Target, an HPr-related phosphotransferase system protein from Eubacteriales: MKTLTARIKVPEGLHVKPASKIFMEARKYGCRITAFGSERQADCKNIMELLSLEAAFGEELRFEFDGAGEEKAREAFKLLLRET

Starting nanobody (VHH): QVQLQESGGGLVQPGGSLRLSCIASGRTSSITKMGWFRQVPGKERTFVSGINWNGGNTYYVNSVKGRFTISRDRAKNTVYLQMNSLKPEDTAVYYCAASLEGADELYWGQGTQVTVSS

The two are predicted to dock like this:
């Protein structure tokens, strides 16, 4: 299992567009990818769960990558989340 | 691959109720999730509620928990949003959305206006 912590940099938070980017990236990998917010967790391969996190601008999310391709997924998310 | 048609919007007083419906047609066998989003002028669409099509698990944003109930009728390819205890801040265009197996993006309806005003 690999982990990554990243801060939401989109002023309007984790709305449809940034959530879709996370969703599309997560689907490239076989591992389970879970995002942890302050009150809820989300399967990153389920866009409704991602949106339900209601992650705000500046909020830190913790991601867990567990399974096939976990290191590559973590590195991809590290790059993706620098830009989000 | 799917077409979504919302209905049930309208004008209602604060504290009132509305029930939105969204019927899906086309490649409905590929639907995995459906949900409701809302948009006020000048803002991005925001998530309201969602439901897993087969499993029935439901999701809500905090501002609507306890007031809104999402449900679905798989035989009719229809998702519903029961909106109770409506507030002026619930005023928006409500969009139905569907996630399909293998698709990267959501499919959208054209929206139905909900106005909560005295």
């Amino acid at each position: 299992m690999k982990t990554l912590t990243a801060r939401i940099k989109v002023p309007e938070g984790l709305h449809v567009k940034p959530a879709s980017k996370i969703f599309m990236e997560a689907r490239k990998y076989g591992c389970r990818i879970t995002a942890f917010g302050s009150e809820r967790q989300a399967d990153c391969k389920n866009i409704m769960e991602l949106l339900s996190l209601e992650a705000a601008f500046g909020e830190e999310l913790r991601f867990e990558f567990d399974g096939a391709g976990e290191e590559k997924a973590r590195e991809a998310f590290k790059l993706l989340l620098r830009e989000t | 691959q799917v077409q979504l048609q919302e209905s049930g919007g309208g004008l209602v007083q604060p504290g009132g109720s509305l029930r939105l419906s969204c019927i899906a047609s086309g490649r409905t066998s590929s639907i995995t999730k459906m949900g409701w989003f809302r948009q006020v002028p000048g803002k991005e669409r925001t998530f309201v509620s969602g439901i897993n099509w087969n499993g029935g698990n439901t999701y809500y944003v905090n501002s609507v928990k306890g007031r809104f109930t999402i449900s679905r009728d798989r035989a009719k390819n229809t998702v519903y949003l029961q909106m109770n205890s409506l507030k002026p801040e619930d005023t928006a265009v409500y969009y139905c959305a569907a996630s399909l197996e293998g698709a990267d993006e959501l499919y959208w309806g054209q929206g139905t206006q909900v106005t909560v005003s005295s």

The site centred on the target's helical residues I47, M48, E49, L51 and S52, with N46 in the adjoining loop and V16, F23, M24 and R27 on another helical stretch. The binder's framework F37 and F47 covered target L51, its K33 and Y59 lay against target M48, and its CDR3 reached target M24 and R27. Numbering is sequential along each chain, not by an antibody scheme.

Every structure and binding effect here was computed, not measured.

## Candidate 1: positions 50 and 59

All told, G50→I/Y59→G was predicted to bind more weakly than the starting design, the incumbent. In CDR2, I50 packed against target M48, which glycine had only grazed. However, G59 gave up tyrosine's packing on target M48 and E49 and its hydrogen bond to E49. Binder K33 gained a salt bridge to E49, but it and binder F47 both left M48. The new contacts apparently did not repay the losses.

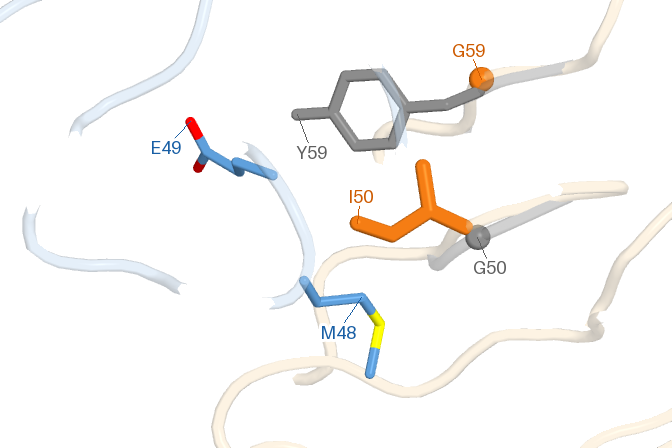
Y59→G and G50→I near target M48 and E49, the old binder laid onto the new pose, with old side chains gray, new ones orange and target residues blue. These views use one predicted model apiece and draw its polar contacts as dashes; the text goes by what most predictions agree on, which may be fewer bonds.

## Candidate 2: positions 33 and 104

Checked in silico, K33→I/D104→F looked like a wash, and the incumbent stayed. In CDR1, I33 kept contact with target M48 but not N46, which binder N52 now hydrogen-bonded. In CDR3, F104 still packed on target M24 but could not reproduce aspartate's salt bridge to R27. That bridge thus seemed dispensable in this pairing.

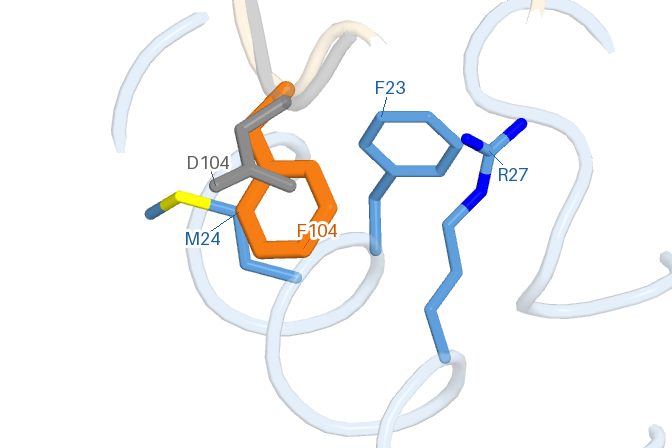
D104→F beside target F23, M24 and R27.

## Candidate 3: positions 35 and 104

Against the target, G35→W/D104→E performed far worse than the incumbent in the model, which found no reliable pose. Binder G35 had sat at the edge of target M48, where tryptophan may not fit. E104 retained the negative charge facing target R27, making crowding at 35 the likelier, though unproven, cause.

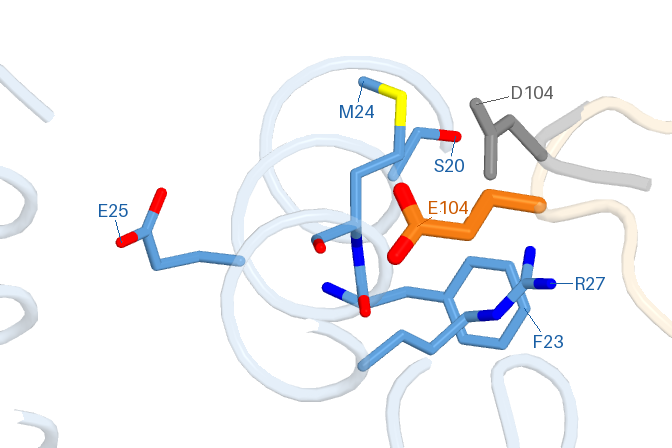
D104→E laid onto the earlier pose, by target S20, F23, M24, E25 and R27.

## Candidate 4: positions 59 and 102

Overall, Y59→R/G102→A was expected to bind more weakly. R59 formed a salt bridge with target E49 and hydrogen bonds to S52 and the Q41 backbone, but lost tyrosine's packing on M48. A102, like glycine, only brushed target R27. Binder F37 left target V16, and binder N62 lost its backbone bond to target E54. The added polar bonds may have cost the framework some of its fit.

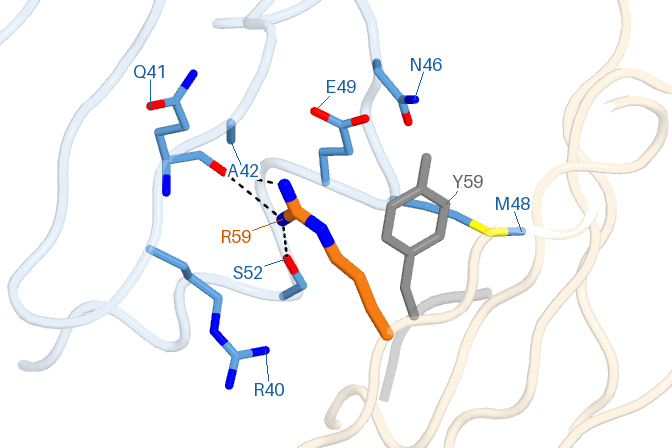
Y59→R among target R40, Q41, A42, N46, M48, E49 and S52.

## Candidate 5: positions 50 and 104

In silico, G50→S/D104→T looked like a large downgrade, with no dependable pose. Serine placed a hydroxyl near the greasy target M48, while threonine removed the charge that had paired with target R27. Since F104 had been tolerated in candidate 2, lost charge alone was a poor explanation.

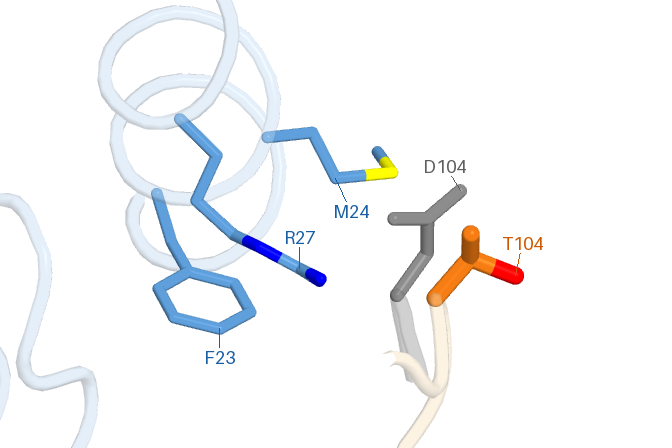
D104→T laid onto the earlier pose, by target F23, M24 and R27.

## Candidate 6: positions 35 and 103

G35→R/A103→P fared far worse than the incumbent in the prediction, and its placement was uncertain. Arginine brought bulk and charge toward target M48. Proline constrained CDR3 where the backbone of A103 had hydrogen-bonded to target R27. Either could have disturbed the fit.

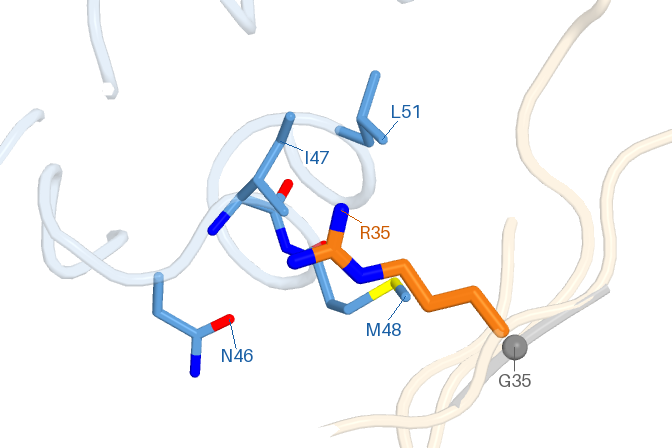
G35→R laid onto the earlier pose, by target N46, I47, M48 and L51.

## Candidate 7: positions 35 and 106

On balance, G35→E/L106→I was predicted to bind far more weakly, without a trustworthy pose. Binder L106 in CDR3 had only skimmed target I47 and M48, and isoleucine kept its hydrophobic character. Aromatic, positive and negative replacements for G35 had now all accompanied a lost pose. That suggested a shortage of room, although none was tested alone.

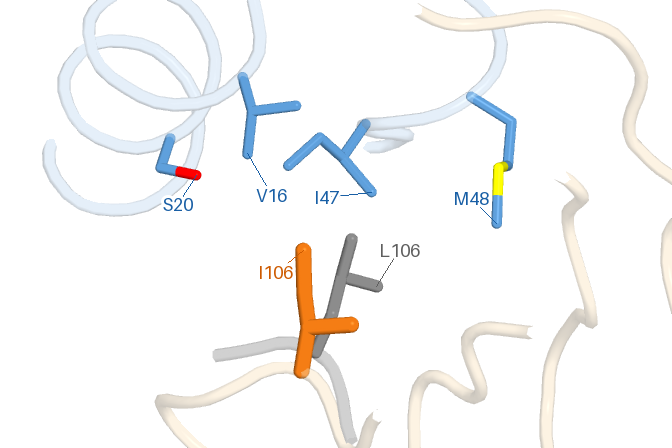
L106→I laid onto the earlier pose, by target V16, S20, I47 and M48.

## Candidate 8: positions 50 and 106

When modelled, G50→R/L106→G looked like a severe downgrade and yielded no credible complex. Arginine put a long, charged side chain by target M48, while glycine removed the leucine bordering target I47 and M48. The hydrophobic patch may have suffered from both changes.

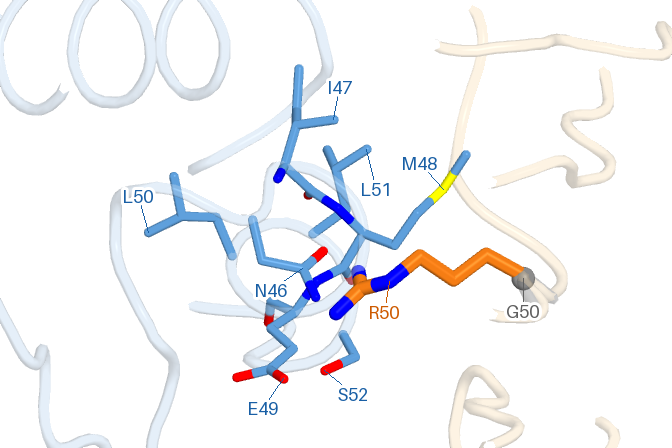
G50→R laid onto the earlier pose, by target N46, I47, M48, E49, L50, L51 and S52.

## Candidate 9: positions 50 and 52

Against the target, G50→S/N52→V was computed to perform far worse than the incumbent, with no settled pose. Valine removed a polar CDR2 group that had lightly touched target N46. Both S50 candidates had lost the pose, whereas the larger I50 had kept one, so size alone did not account for position 50. Polarity beside target M48 might.

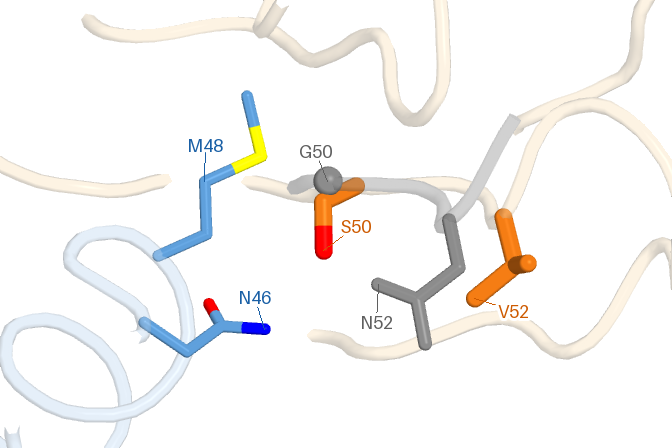
G50→S and N52→V near target N46 and M48.

## Candidate 10: positions 52 and 59

All told, N52→R/Y59→F was predicted to bind far more weakly and could not be placed reliably. Arginine added length and charge near target N46. Phenylalanine kept the ring that had rested on target M48 but lacked the hydroxyl for bonding to E49, a plausible part of the loss.

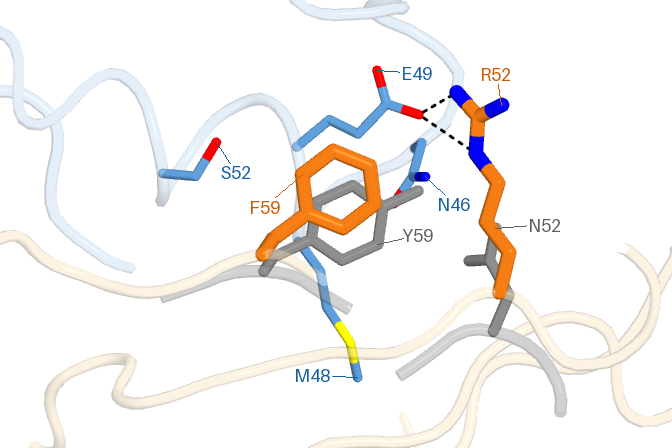
Y59→F and N52→R near target N46, M48, E49 and S52.

## Candidate 11: positions 59 and 104

Checked computationally, Y59→F/D104→I looked like a major downgrade, again lacking a dependable pose. The pair removed the side-chain groups that had bonded to target E49 and R27. F59 had now fared badly with different partners, which pointed toward the tyrosine hydroxyl without isolating it.

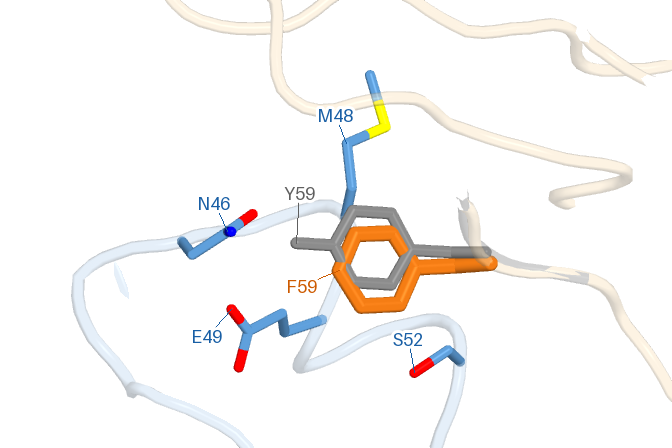
Y59→F beside target N46, M48, E49 and S52.

## Candidate 12: positions 59 and 106

Y59→L/L106→I did far worse than the incumbent in the model, and no convincing pose emerged. Leucine offered neither a ring for target M48 nor a hydrogen-bond donor for E49, while I106 reshaped a marginal contact with target I47 and M48. Every replacement for Y59 had come in a weaker pair, perhaps because only tyrosine combined both abilities.

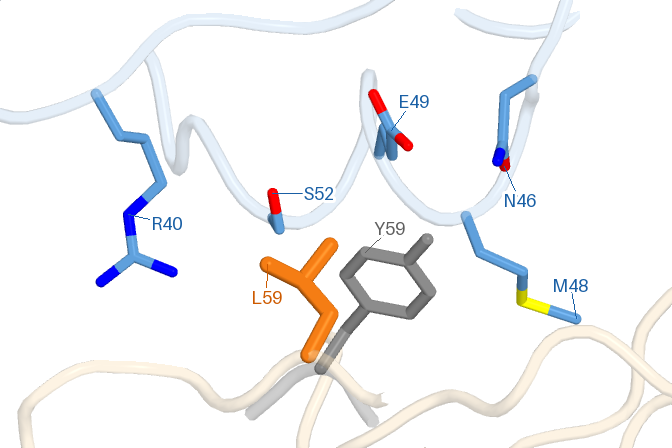
Y59→L beside target R40, N46, M48, E49 and S52.

## Candidate 13: positions 33 and 34

Overall, K33→E/M34→I was predicted to bind more strongly and became the incumbent. E33 kept lysine's packing on target N46 and M48 and added hydrogen bonds to the backbone of I47 and M48. Backbone NH groups at the start of a helix often lack partners, and a carboxylate suits them, which may have outweighed the nearby negative charge of target E49. I34, like methionine, hardly touched target M48. The gain came although binder Y59 left M48 and binder D104 lost its salt bridge to target R27.

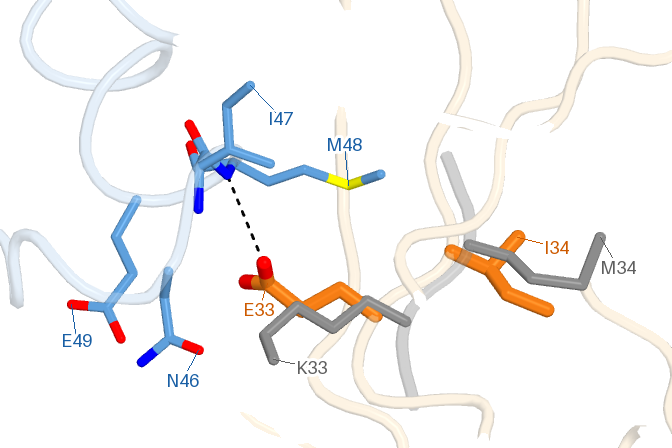
K33→E and M34→I near target N46, I47, M48 and E49.

## Candidate 14: positions 32 and 55

In silico, T32→L/G55→T looked like an upgrade on the new incumbent, and both mutations were carried forward. In CDR1, L32 just reached target R27, where threonine had made no lasting contact. CDR2 position 55 had no stable target contact before or after. These contacts did little to explain the gain.

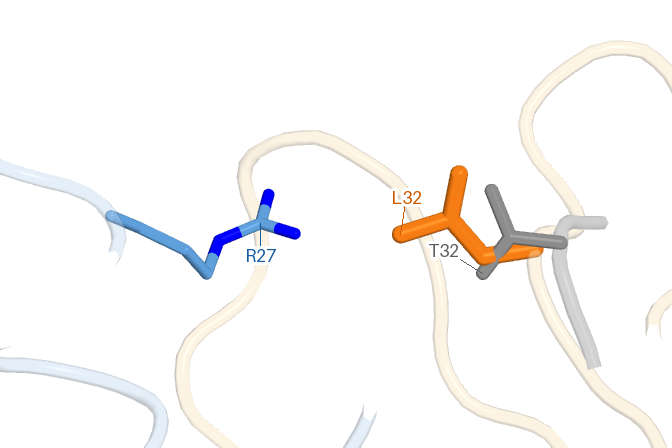
T32→L near target R27.

## Candidate 15: positions 99 and 102

Against the target, S99→I/G102→T was predicted to perform better than the incumbent, and replaced it. In CDR3, serine had only grazed target I47 and M48, whereas I99 packed on F23 and I47. Binder L32 now met target F23 too, suggesting a small hydrophobic cluster. Binder E33 extended its bonding to the backbone of target E49, and the backbone of binder E101 bonded to target R27. T102 remained marginal to R27, so I99 seemed the likelier contributor, though it was not tested alone.

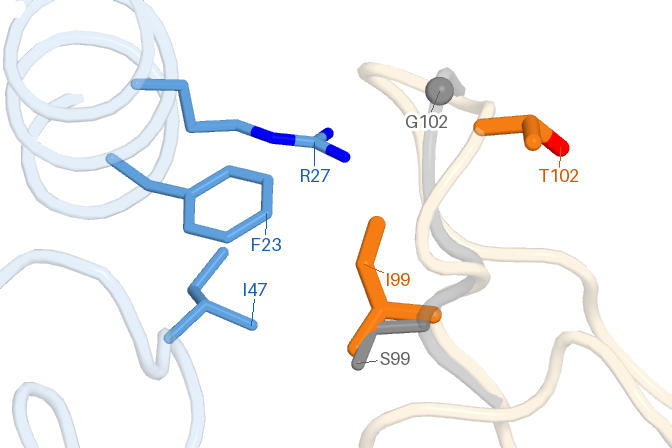
S99→I and G102→T near target F23, R27 and I47.

## Candidate 16: positions 33 and 34

All told, E33→L/I34→M was expected to bind far more weakly, and the incumbent stood. L33 still packed on target M48 but lost the N46 contact and the bonds to the backbone of I47, M48 and E49. Binder L32 left target F23, and binder Y59 traded its bond to target E49 for contacts with N46 and M48. The restored M34 scarcely touched the target, so the missing carboxylate was the likelier cause. The earlier I33 may have been tolerated because the lysine it replaced had no such bonds to lose.

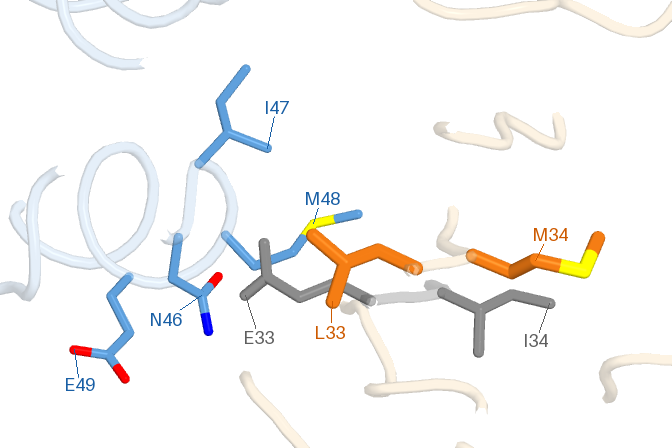
E33→L and I34→M near target N46, I47, M48 and E49.

## The resulting design

The best design was candidate 15: QVQLQESGGGLVQPGGSLRLSCIASGRTSSILEIGWFRQVPGKERTFVSGINWNTGNTYYVNSVKGRFTISRDRAKNTVYLQMNSLKPEDTAVYYCAAILETADELYWGQGTQVTVSS

It carried T32→L/K33→E/M34→I/G55→T/S99→I/G102→T and was predicted to bind far better than the start, with a confidently modelled interface in which binder D104 again formed a salt bridge to target R27.

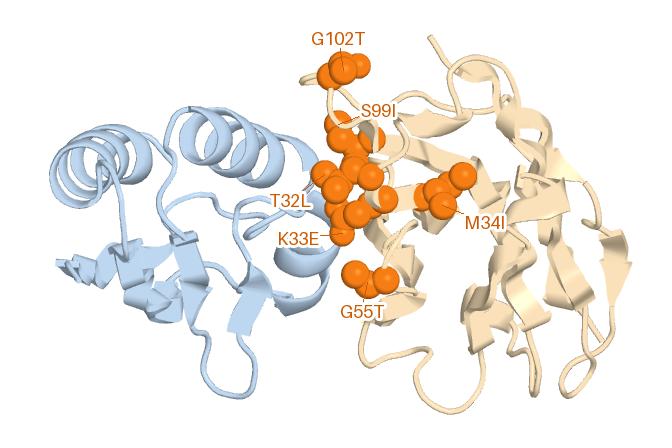
The whole final complex, target pale blue and binder pale orange, with side chains that differ from the start as orange spheres.

The predictions favored glutamate at binder position 33 to accept hydrogen bonds from the target's I47–E49 backbone, aliphatic side chains at 32 and 99 around target F23 and I47, and tyrosine at 59 for target E49. Throughout the improvements, the binder kept aromatic F37 and F47 over target L51, framework residues 60–62 by target R40 and E54, and CDR3 along target M24 and R27.

They disfavored replacing binder G35 or G50 beside target M48, particularly with charged or polar residues, giving up Y59, or exchanging E33 for a hydrophobic side chain. Changes at binder 52, 103 and 106 appeared only in much weaker pairs. Because all mutations came in pairs, each single-position preference remained an inference.